Tuning an antibody interface with a LuxR family regulator

The starting design is an antibody Fv that sits against a largely helical surface of a LuxR family transcriptional regulator from Actinomycetes, possibly a single domain of that protein. All structures and changes in binding described here are predictions, not measurements.

Target: MGPDARLDRLTDRESAVLALVAAGRSNPAIARELHVSLSAVEKHVNAIFQKLELQPGPDTHRRVAASVAYLRDRP

Starting design: VH: EVQLVQSGAEVKKPGESLKISCKGSGYNFTMHRIGWVRQMPGKGLEWMGIIHPLSSRIRYSPSFQGQVTISADKSITTAYLQWSSLKASDTAMYYCARTLDGSGFAYWGQGTLVTVSS VL: DIVMTQTPLSSPVTLGQPASISCRSSQSLLDTIGKNLLSWLQQRPGQPPRLLIYDASKRFSGVPDRFSGSGAGTDFTLKISRVEAEDVGVYYCMQGYEYPYTFGGGTKVEIK

The predicted pose of the binder on its target:
Amino acid sequence: MGPDARLDRLTDRESAVLALVAAGRSNPAIARELHVSLSAVEKHVNAIFQKLELQPGPDTHRRVAASVAYLRDRP
Amino acid sequence: EVQLVQSGAEVKKPGESLKISCKGSGYNFTMHRIGWVRQMPGKGLEWMGIIHPLSSRIRYSPSFQGQVTISADKSITTAYLQWSSLKASDTAMYYCARTLDGSGFAYWGQGTLVTVSS
Amino acid sequence: DIVMTQTPLSSPVTLGQPASISCRSSQSLLDTIGKNLLSWLQQRPGQPPRLLIYDASKRFSGVPDRFSGSGAGTDFTLKISRVEAEDVGVYYCMQGYEYPYTFGGGTKVEIK
Repeated sequence: MGPDARLDRLTDRESAVLALVAAGRSNPAIARELHVSLSAVEKHVNAIFQKLELQPGPDTHRRVAASVAYLRDRP
Repeated sequence: EVQLVQSGAEVKKPGESLKISCKGSGYNFTMHRIGWVRQMPGKGLEWMGIIHPLSSRIRYSPSFQGQVTISADKSITTAYLQWSSLKASDTAMYYCARTLDGSGFAYWGQGTLVTVSS
Repeated sequence: DIVMTQTPLSSPVTLGQPASISCRSSQSLLDTIGKNLLSWLQQRPGQPPRLLIYDASKRFSGVPDRFSGSGAGTDFTLKISRVEAEDVGVYYCMQGYEYPYTFGGGTKVEIK
């Protein structure tokens, strides 16, 4: 499954969170902007990593990888 | 009180262009996807495609790719479905619908009946 | 494309009796988070569709508790515990697992 197809599996909220991540917003800023708790944002971010198949590890920065995937799939 | 209000019924001739609208209110328009669904007279539901208004990302059903254009104008919270050249087989009811938070369509417009005949 | 198969095509039911509608998908609708991305819609005569059930079993806001959804993977069921006159219409399952989203062929519920 290609990176674009993985983005299609995000919920509306996950897609909104990813857009703000890619815009360089911190998790607290995202929480304020979407009017949700910080823990809810953290859960959405973890779900994004899981759905994009981004594994934690010393050789990758998952937040950056997710942002790149989002920006490459722009219309 | 999420509402999706569609433009009125259309009677057109083959070859004419058409753009129908779906205005969303009662929610943050950019945070939810809008899909378009066709229902031919006496038939079931067919998913045509979907738009993410925040990013303007669009996905079409293969059956409708190249047949219609989906778009949105965030400034007036409105999604659009348009044809460059209508065919008689485009006669149908067209619904817009907003996703819940992913898998289901929670809110539906009232429908726009499009009739294409010579 | 994921094929959604509904049975029965028509379900005549006596008022106050239960109705059961089956939906089978050509592949699993279970996502990586553990949700079954299947929804049920009701379309009353002359009206737009209305969401009843999402994520296979969760009732949407304002939907009476006589509607329940169950199932997982490829096999799903919508049940109406006691059919009322207002439940007449066509019921559709829909998968939201992958594009293109696809619907079942519909089940017409009517009072006999």

Antibody residues carry H: or L: for the heavy or light chain and are numbered sequentially along each; target residues have no prefix. H:Arg33 forms a salt bridge with Asp12, to which H:His32 and H:Thr99 hydrogen bond, while H:Asp101 engages the adjoining backbone. H:Arg57 pairs with Asp73, and H:Arg59 with Asp8 and Asp73. Around this polar center, H:Met31 lies against Ala16 and Leu34, H:Leu54 against Ala19, L:Ile33 against Lys51 and L:Tyr99 against Asp8.

1. Mutating H:Asp101 to Leu sharply decreases predicted affinity. Despite lying near the like charge of Asp12, the aspartate hydrogen bonds to the backbone of Asp12 and Arg13. A leucine side chain cannot do this, which may explain why the mutant has no reliable placement on the target.

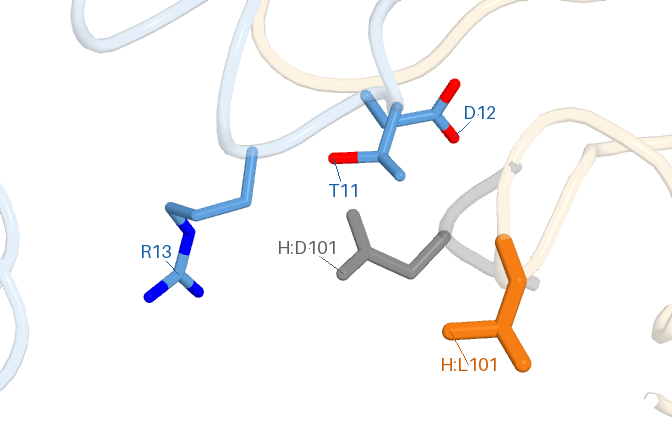
H:Asp101 to Leu, overlaid on the earlier pose, with the old side chain gray, the new one orange and target Thr11, Asp12 and Arg13 blue. Only one of the repeated predictions is pictured each time, with dashes for its possible hydrogen bonds; the discussion ignores those that don't recur across predictions.

2. L:Tyr99 to Ile is predicted to be neutral. Either side chain rests against Asp8, so this contact seems not to require a ring. Elsewhere, H:Asp101 loses its hydrogen bond to the Asp12 backbone. The starting design remains the running best.

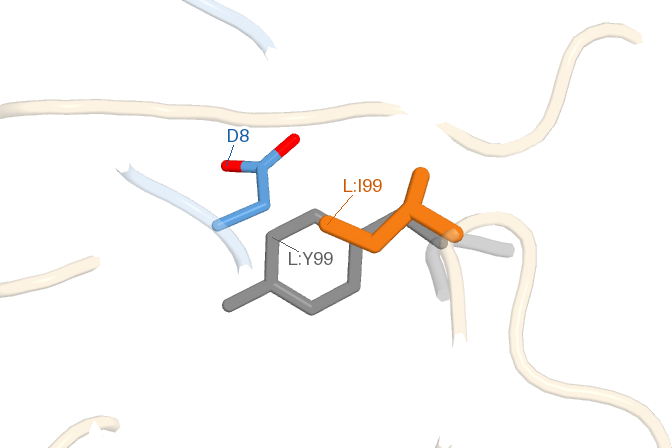
L:Tyr99 to Ile beside target Asp8.

3. H:Met31 to Arg is strongly disfavored by the calculation. Methionine covers the nonpolar Ala16 and Leu34, where a charged group is probably costly to bury. The mutant's own contacts cannot be modelled with confidence.

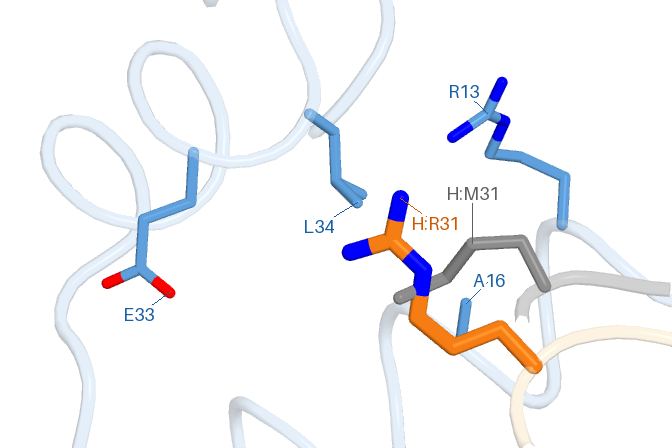
H:Met31 to Arg with target Arg13, Ala16, Glu33 and Leu34.

4. H:Arg57 to Tyr is computed to be highly unfavorable. The mutation removes the charge that pairs with Asp73, and no dependable complex emerges. A rigid, neutral ring appears to be a poor substitute for a flexible cation here.

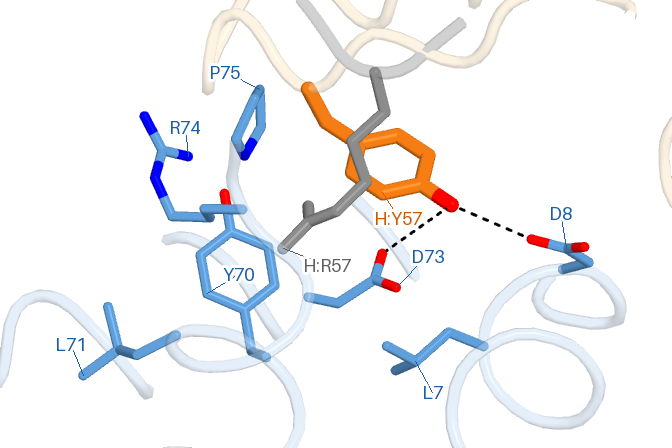
H:Arg57 to Tyr among target residues including Asp8, Tyr70 and Asp73.

5. Combining H:Arg33 to Ser with H:Arg57 to Asn decreases predicted affinity. These short, neutral residues cannot keep the salt bridges to Asp12 and Asp73, and the binding geometry becomes uncertain. The cost cannot be divided between the two mutations.

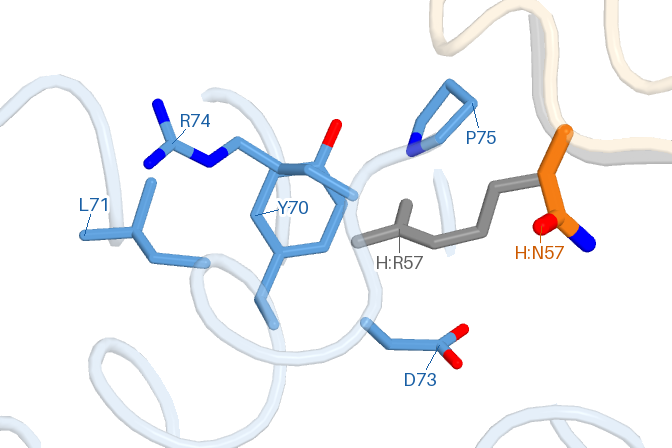
H:Arg57 to Asn, overlaid on the earlier pose, near target Tyr70, Asp73 and Arg74.

6. With H:Ser56 to Ile, predicted affinity is essentially unchanged. Both residues only graze Pro75, so the added hydrocarbon presumably finds little to cover. Serine stays.

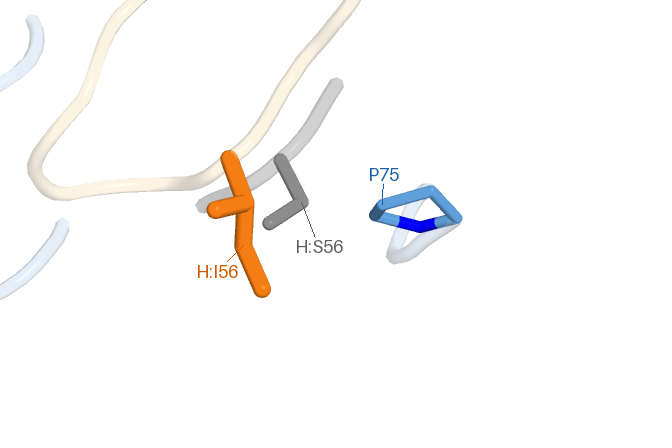
H:Ser56 to Ile beside target Pro75.

7. L:Glu98 to Gln is predicted to be beneficial. Glutamate has only marginal contact with Arg9, whereas glutamine hydrogen bonds to it. A well-placed amide may be worth more than an opposite charge that forms no salt bridge. This mutant becomes the running best.

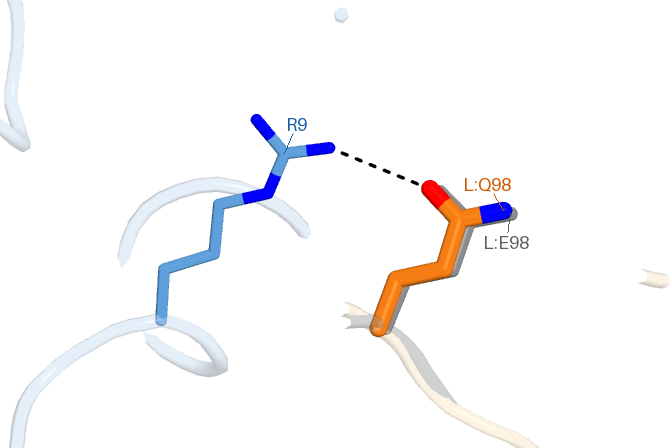
L:Glu98 to Gln beside target Arg9.

8. The calculation disfavors H:Met31 to Asp. Packing against Ala16 and Leu34 gives way to glancing contact with Asp12 and Leu34. H:Ser55 also loses its packing against Tyr70, and H:Asp101 a main-chain hydrogen bond with Asp12. Together with the arginine mutant, this suggests that the site prefers a nonpolar side chain to either charge.

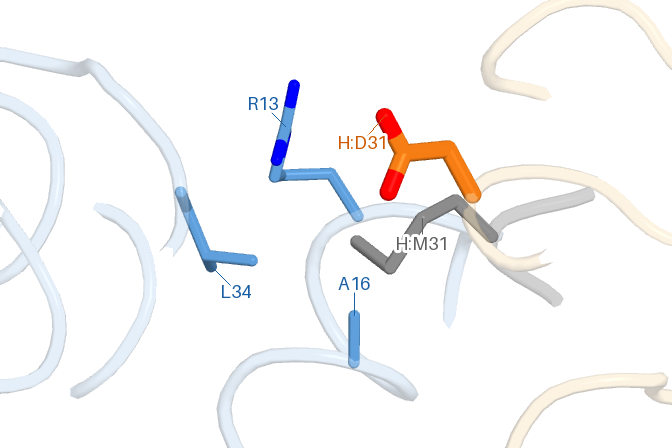
H:Met31 to Asp with target Arg13, Ala16 and Leu34.

9. Replacing H:Thr99 with Tyr is predicted to be severely deleterious. Threonine hydrogen bonds to Asp12, while the mutant has no convincing bound arrangement. Tyrosine also offers a hydroxyl, but on a ring that is probably too large for this spot.

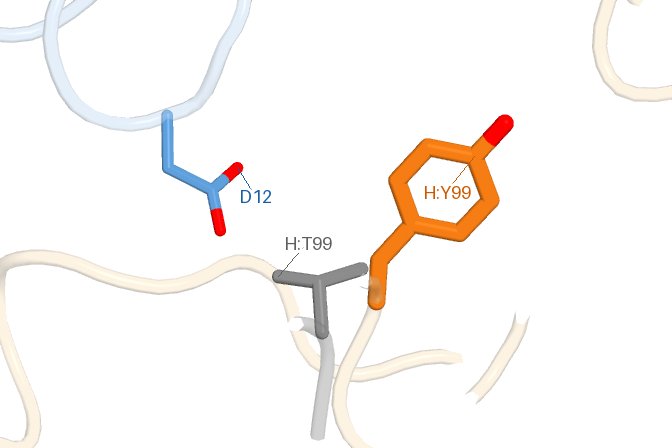
H:Thr99 to Tyr beside target Asp12.

10. H:His32 to Tyr is computed to be neutral. A hydrogen bond to Asp12 becomes a packing contact. H:His52 and the H:Arg33 backbone gain hydrogen bonds to Asp12, H:Met31 shifts from Ala16 to Arg13, and H:Arg57 and H:Arg59 lose some packing. Gains and losses seem to cancel, and histidine is retained.

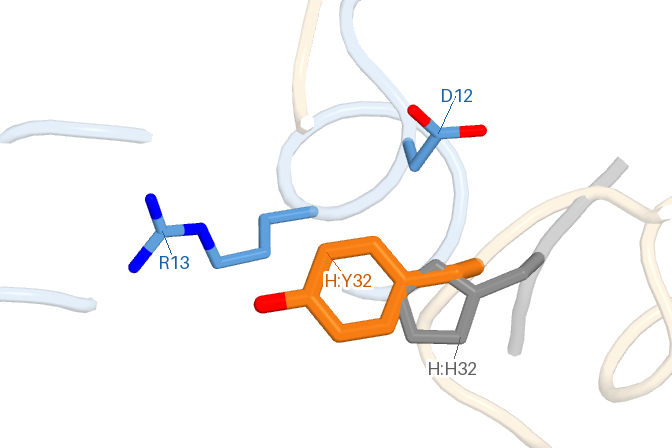
H:His32 to Tyr with target Asp12 and Arg13.

11. H:Leu54 to Phe increases predicted affinity. In the running best, leucine touches Ala16 and Ala19; the ring also reaches Leu20 and Leu34. Elsewhere, hydrogen bonds form to Asp12 and the Tyr70 backbone, while the salt bridge from H:Arg57 to Asp8 and some packing are lost. Fuller coverage of the hydrophobic patch is the likely benefit, and the mutation is carried forward.

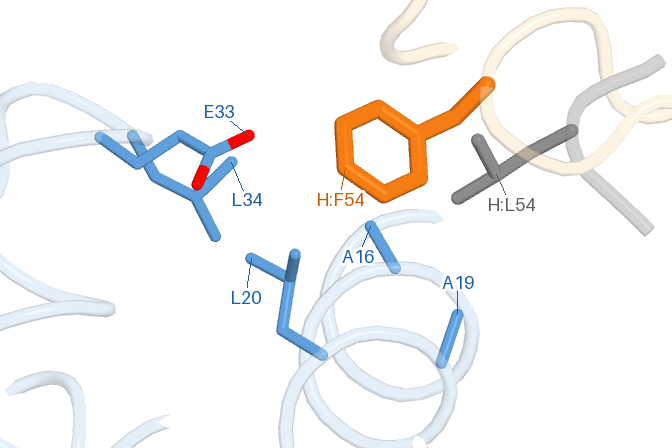
H:Leu54 to Phe with target Ala16, Ala19, Leu20, Glu33 and Leu34.

12. On this new background, H:His32 to Tyr leaves predicted affinity about the same. Tyrosine gives up the hydrogen bond and merely brushes Asp12. L:Tyr97 gains contact with Met1, and H:Asp101 loses a main-chain bond to Asp12. The histidine's hydrogen bond appears dispensable, but the running best is unchanged.

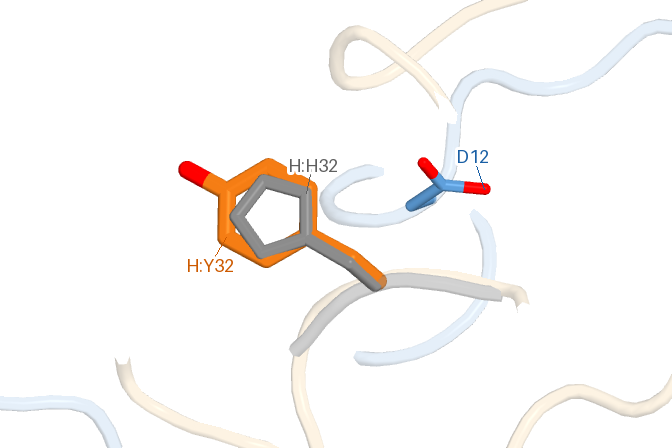
H:His32 to Tyr beside target Asp12.

13. H:His32 to Tyr together with H:Ser55 to Phe is computed to be unfavorable. Tyrosine lies against Asp12, and phenylalanine meets Ser15, Ala19 and Tyr70, where serine made little contact. Polar contacts appear elsewhere, but H:Arg57 loses its hydrogen bonds to Tyr70, and the H:Arg33 backbone its bond to Asp12. Since the tyrosine alone is neutral, H:Phe55 is implicated, by itself or in combination, perhaps because its bulk displaces neighbors.

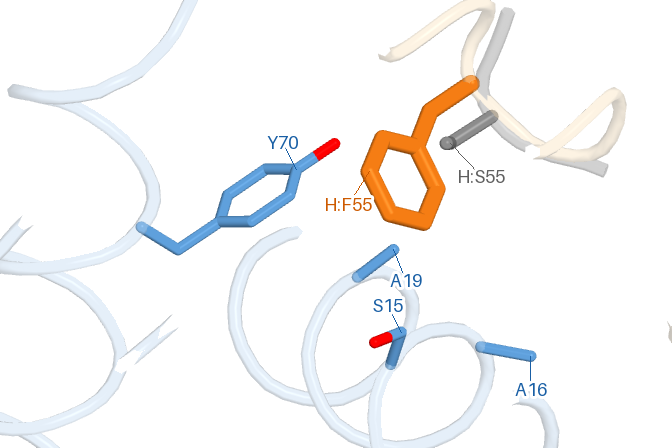
H:Ser55 to Phe with target Ser15, Ala16, Ala19 and Tyr70.

14. H:Gly102 to His is favored by the calculation. Glycine scarcely reaches Thr11 and Asp12, whereas histidine settles against Thr11. The added surface apparently outweighs a lost hydrogen bond from the H:Arg33 backbone to Asp12, and the mutation joins the running best.

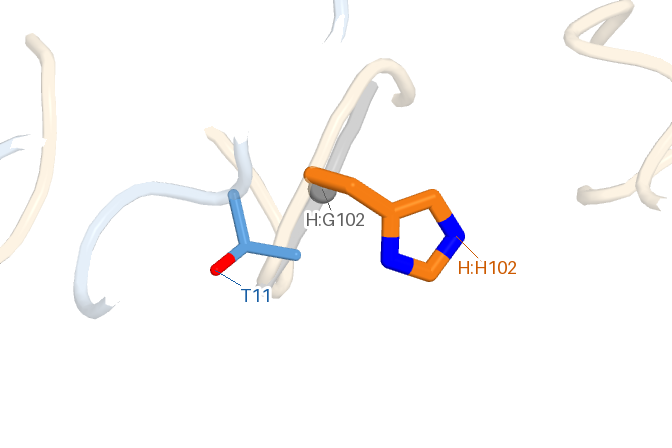
H:Gly102 to His beside target Thr11.

15. Pairing H:His32 to Leu with L:Leu37 to Phe increases predicted affinity. H:Leu32 trades the hydrogen bond to Asp12 for packing, and L:Phe37 lies against Arg9 as leucine did. The H:Arg33 backbone and H:Asp101 gain hydrogen bonds to Asp12, although the two aspartates' charges come close. Those bonds may help, as may a ring beside arginine, but neither mutation is tested alone. Both are kept.

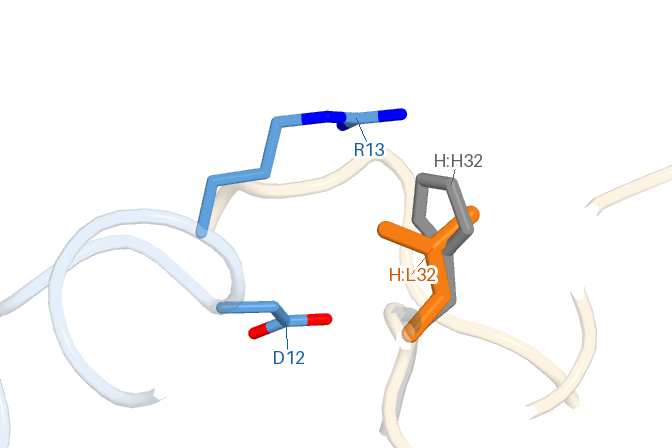
H:His32 to Leu with target Asp12 and Arg13.

16. L:Phe37 to Lys causes a large decrease in predicted affinity. Phenylalanine rests on Arg9, but lysine finds no lasting partner. Although L:Thr32 now touches Arg9, L:Tyr97 loses its hold on that residue and L:Tyr99 its backbone hydrogen bond to Asp8. Repulsion between lysine and Arg9 is a plausible cause.

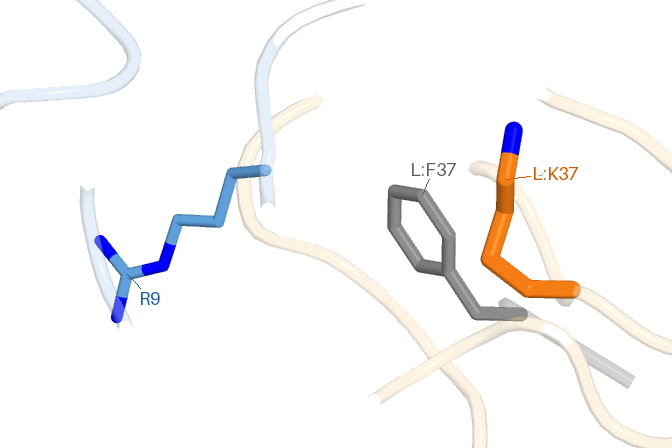
L:Phe37 to Lys beside target Arg9.

The best design overall is mutant 15, which carries H:His32 to Leu, H:Leu54 to Phe, H:Gly102 to His, L:Leu37 to Phe and L:Glu98 to Gln. Its predicted affinity is far above that of the start, and its interface is modelled with confidence.

Final design: VH: EVQLVQSGAEVKKPGESLKISCKGSGYNFTMLRIGWVRQMPGKGLEWMGIIHPFSSRIRYSPSFQGQVTISADKSITTAYLQWSSLKASDTAMYYCARTLDHSGFAYWGQGTLVTVSS VL: DIVMTQTPLSSPVTLGQPASISCRSSQSLLDTIGKNFLSWLQQRPGQPPRLLIYDASKRFSGVPDRFSGSGAGTDFTLKISRVEAEDVGVYYCMQGYQYPYTFGGGTKVEIK

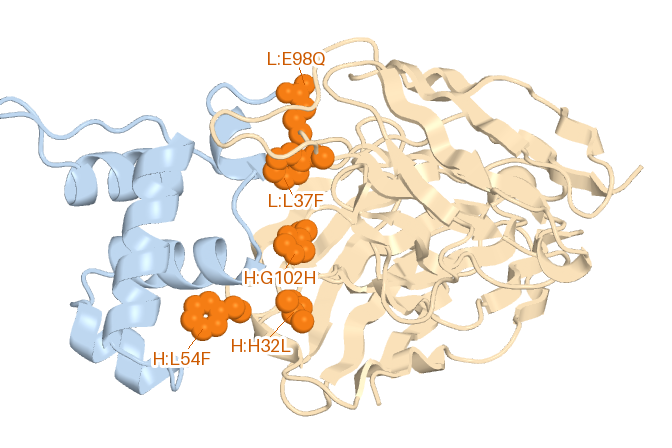
The final complex, with the target pale blue, the antibody pale orange and side chains that differ from the start as orange spheres.

Against this target, the predictions favor a polar network centered on Asp12: a cation at H:Arg33, a small hydrogen-bonding side chain at H:Thr99, and partners for the target backbone at H:His52 and H:Asp101. H:Arg57 and H:Arg59 supply positive charge for Asp73 and Asp8. Position H:32 need not be polar.

Around that network, they favor nonpolar H:Met31 and aromatic H:Phe54 on the patch formed by Ala16, Ala19, Leu20 and Leu34, and histidine over glycine at H:102. Near Asp8 and Arg9, uncharged residues fare best, with a hydrophobic side chain at L:37 and an amide at L:98. The calculations argue against charge at H:31, lysine at L:37, large rings at H:99 and probably H:55, and replacing H:Arg57 or H:Asp101 with residues unable to keep their polar contacts.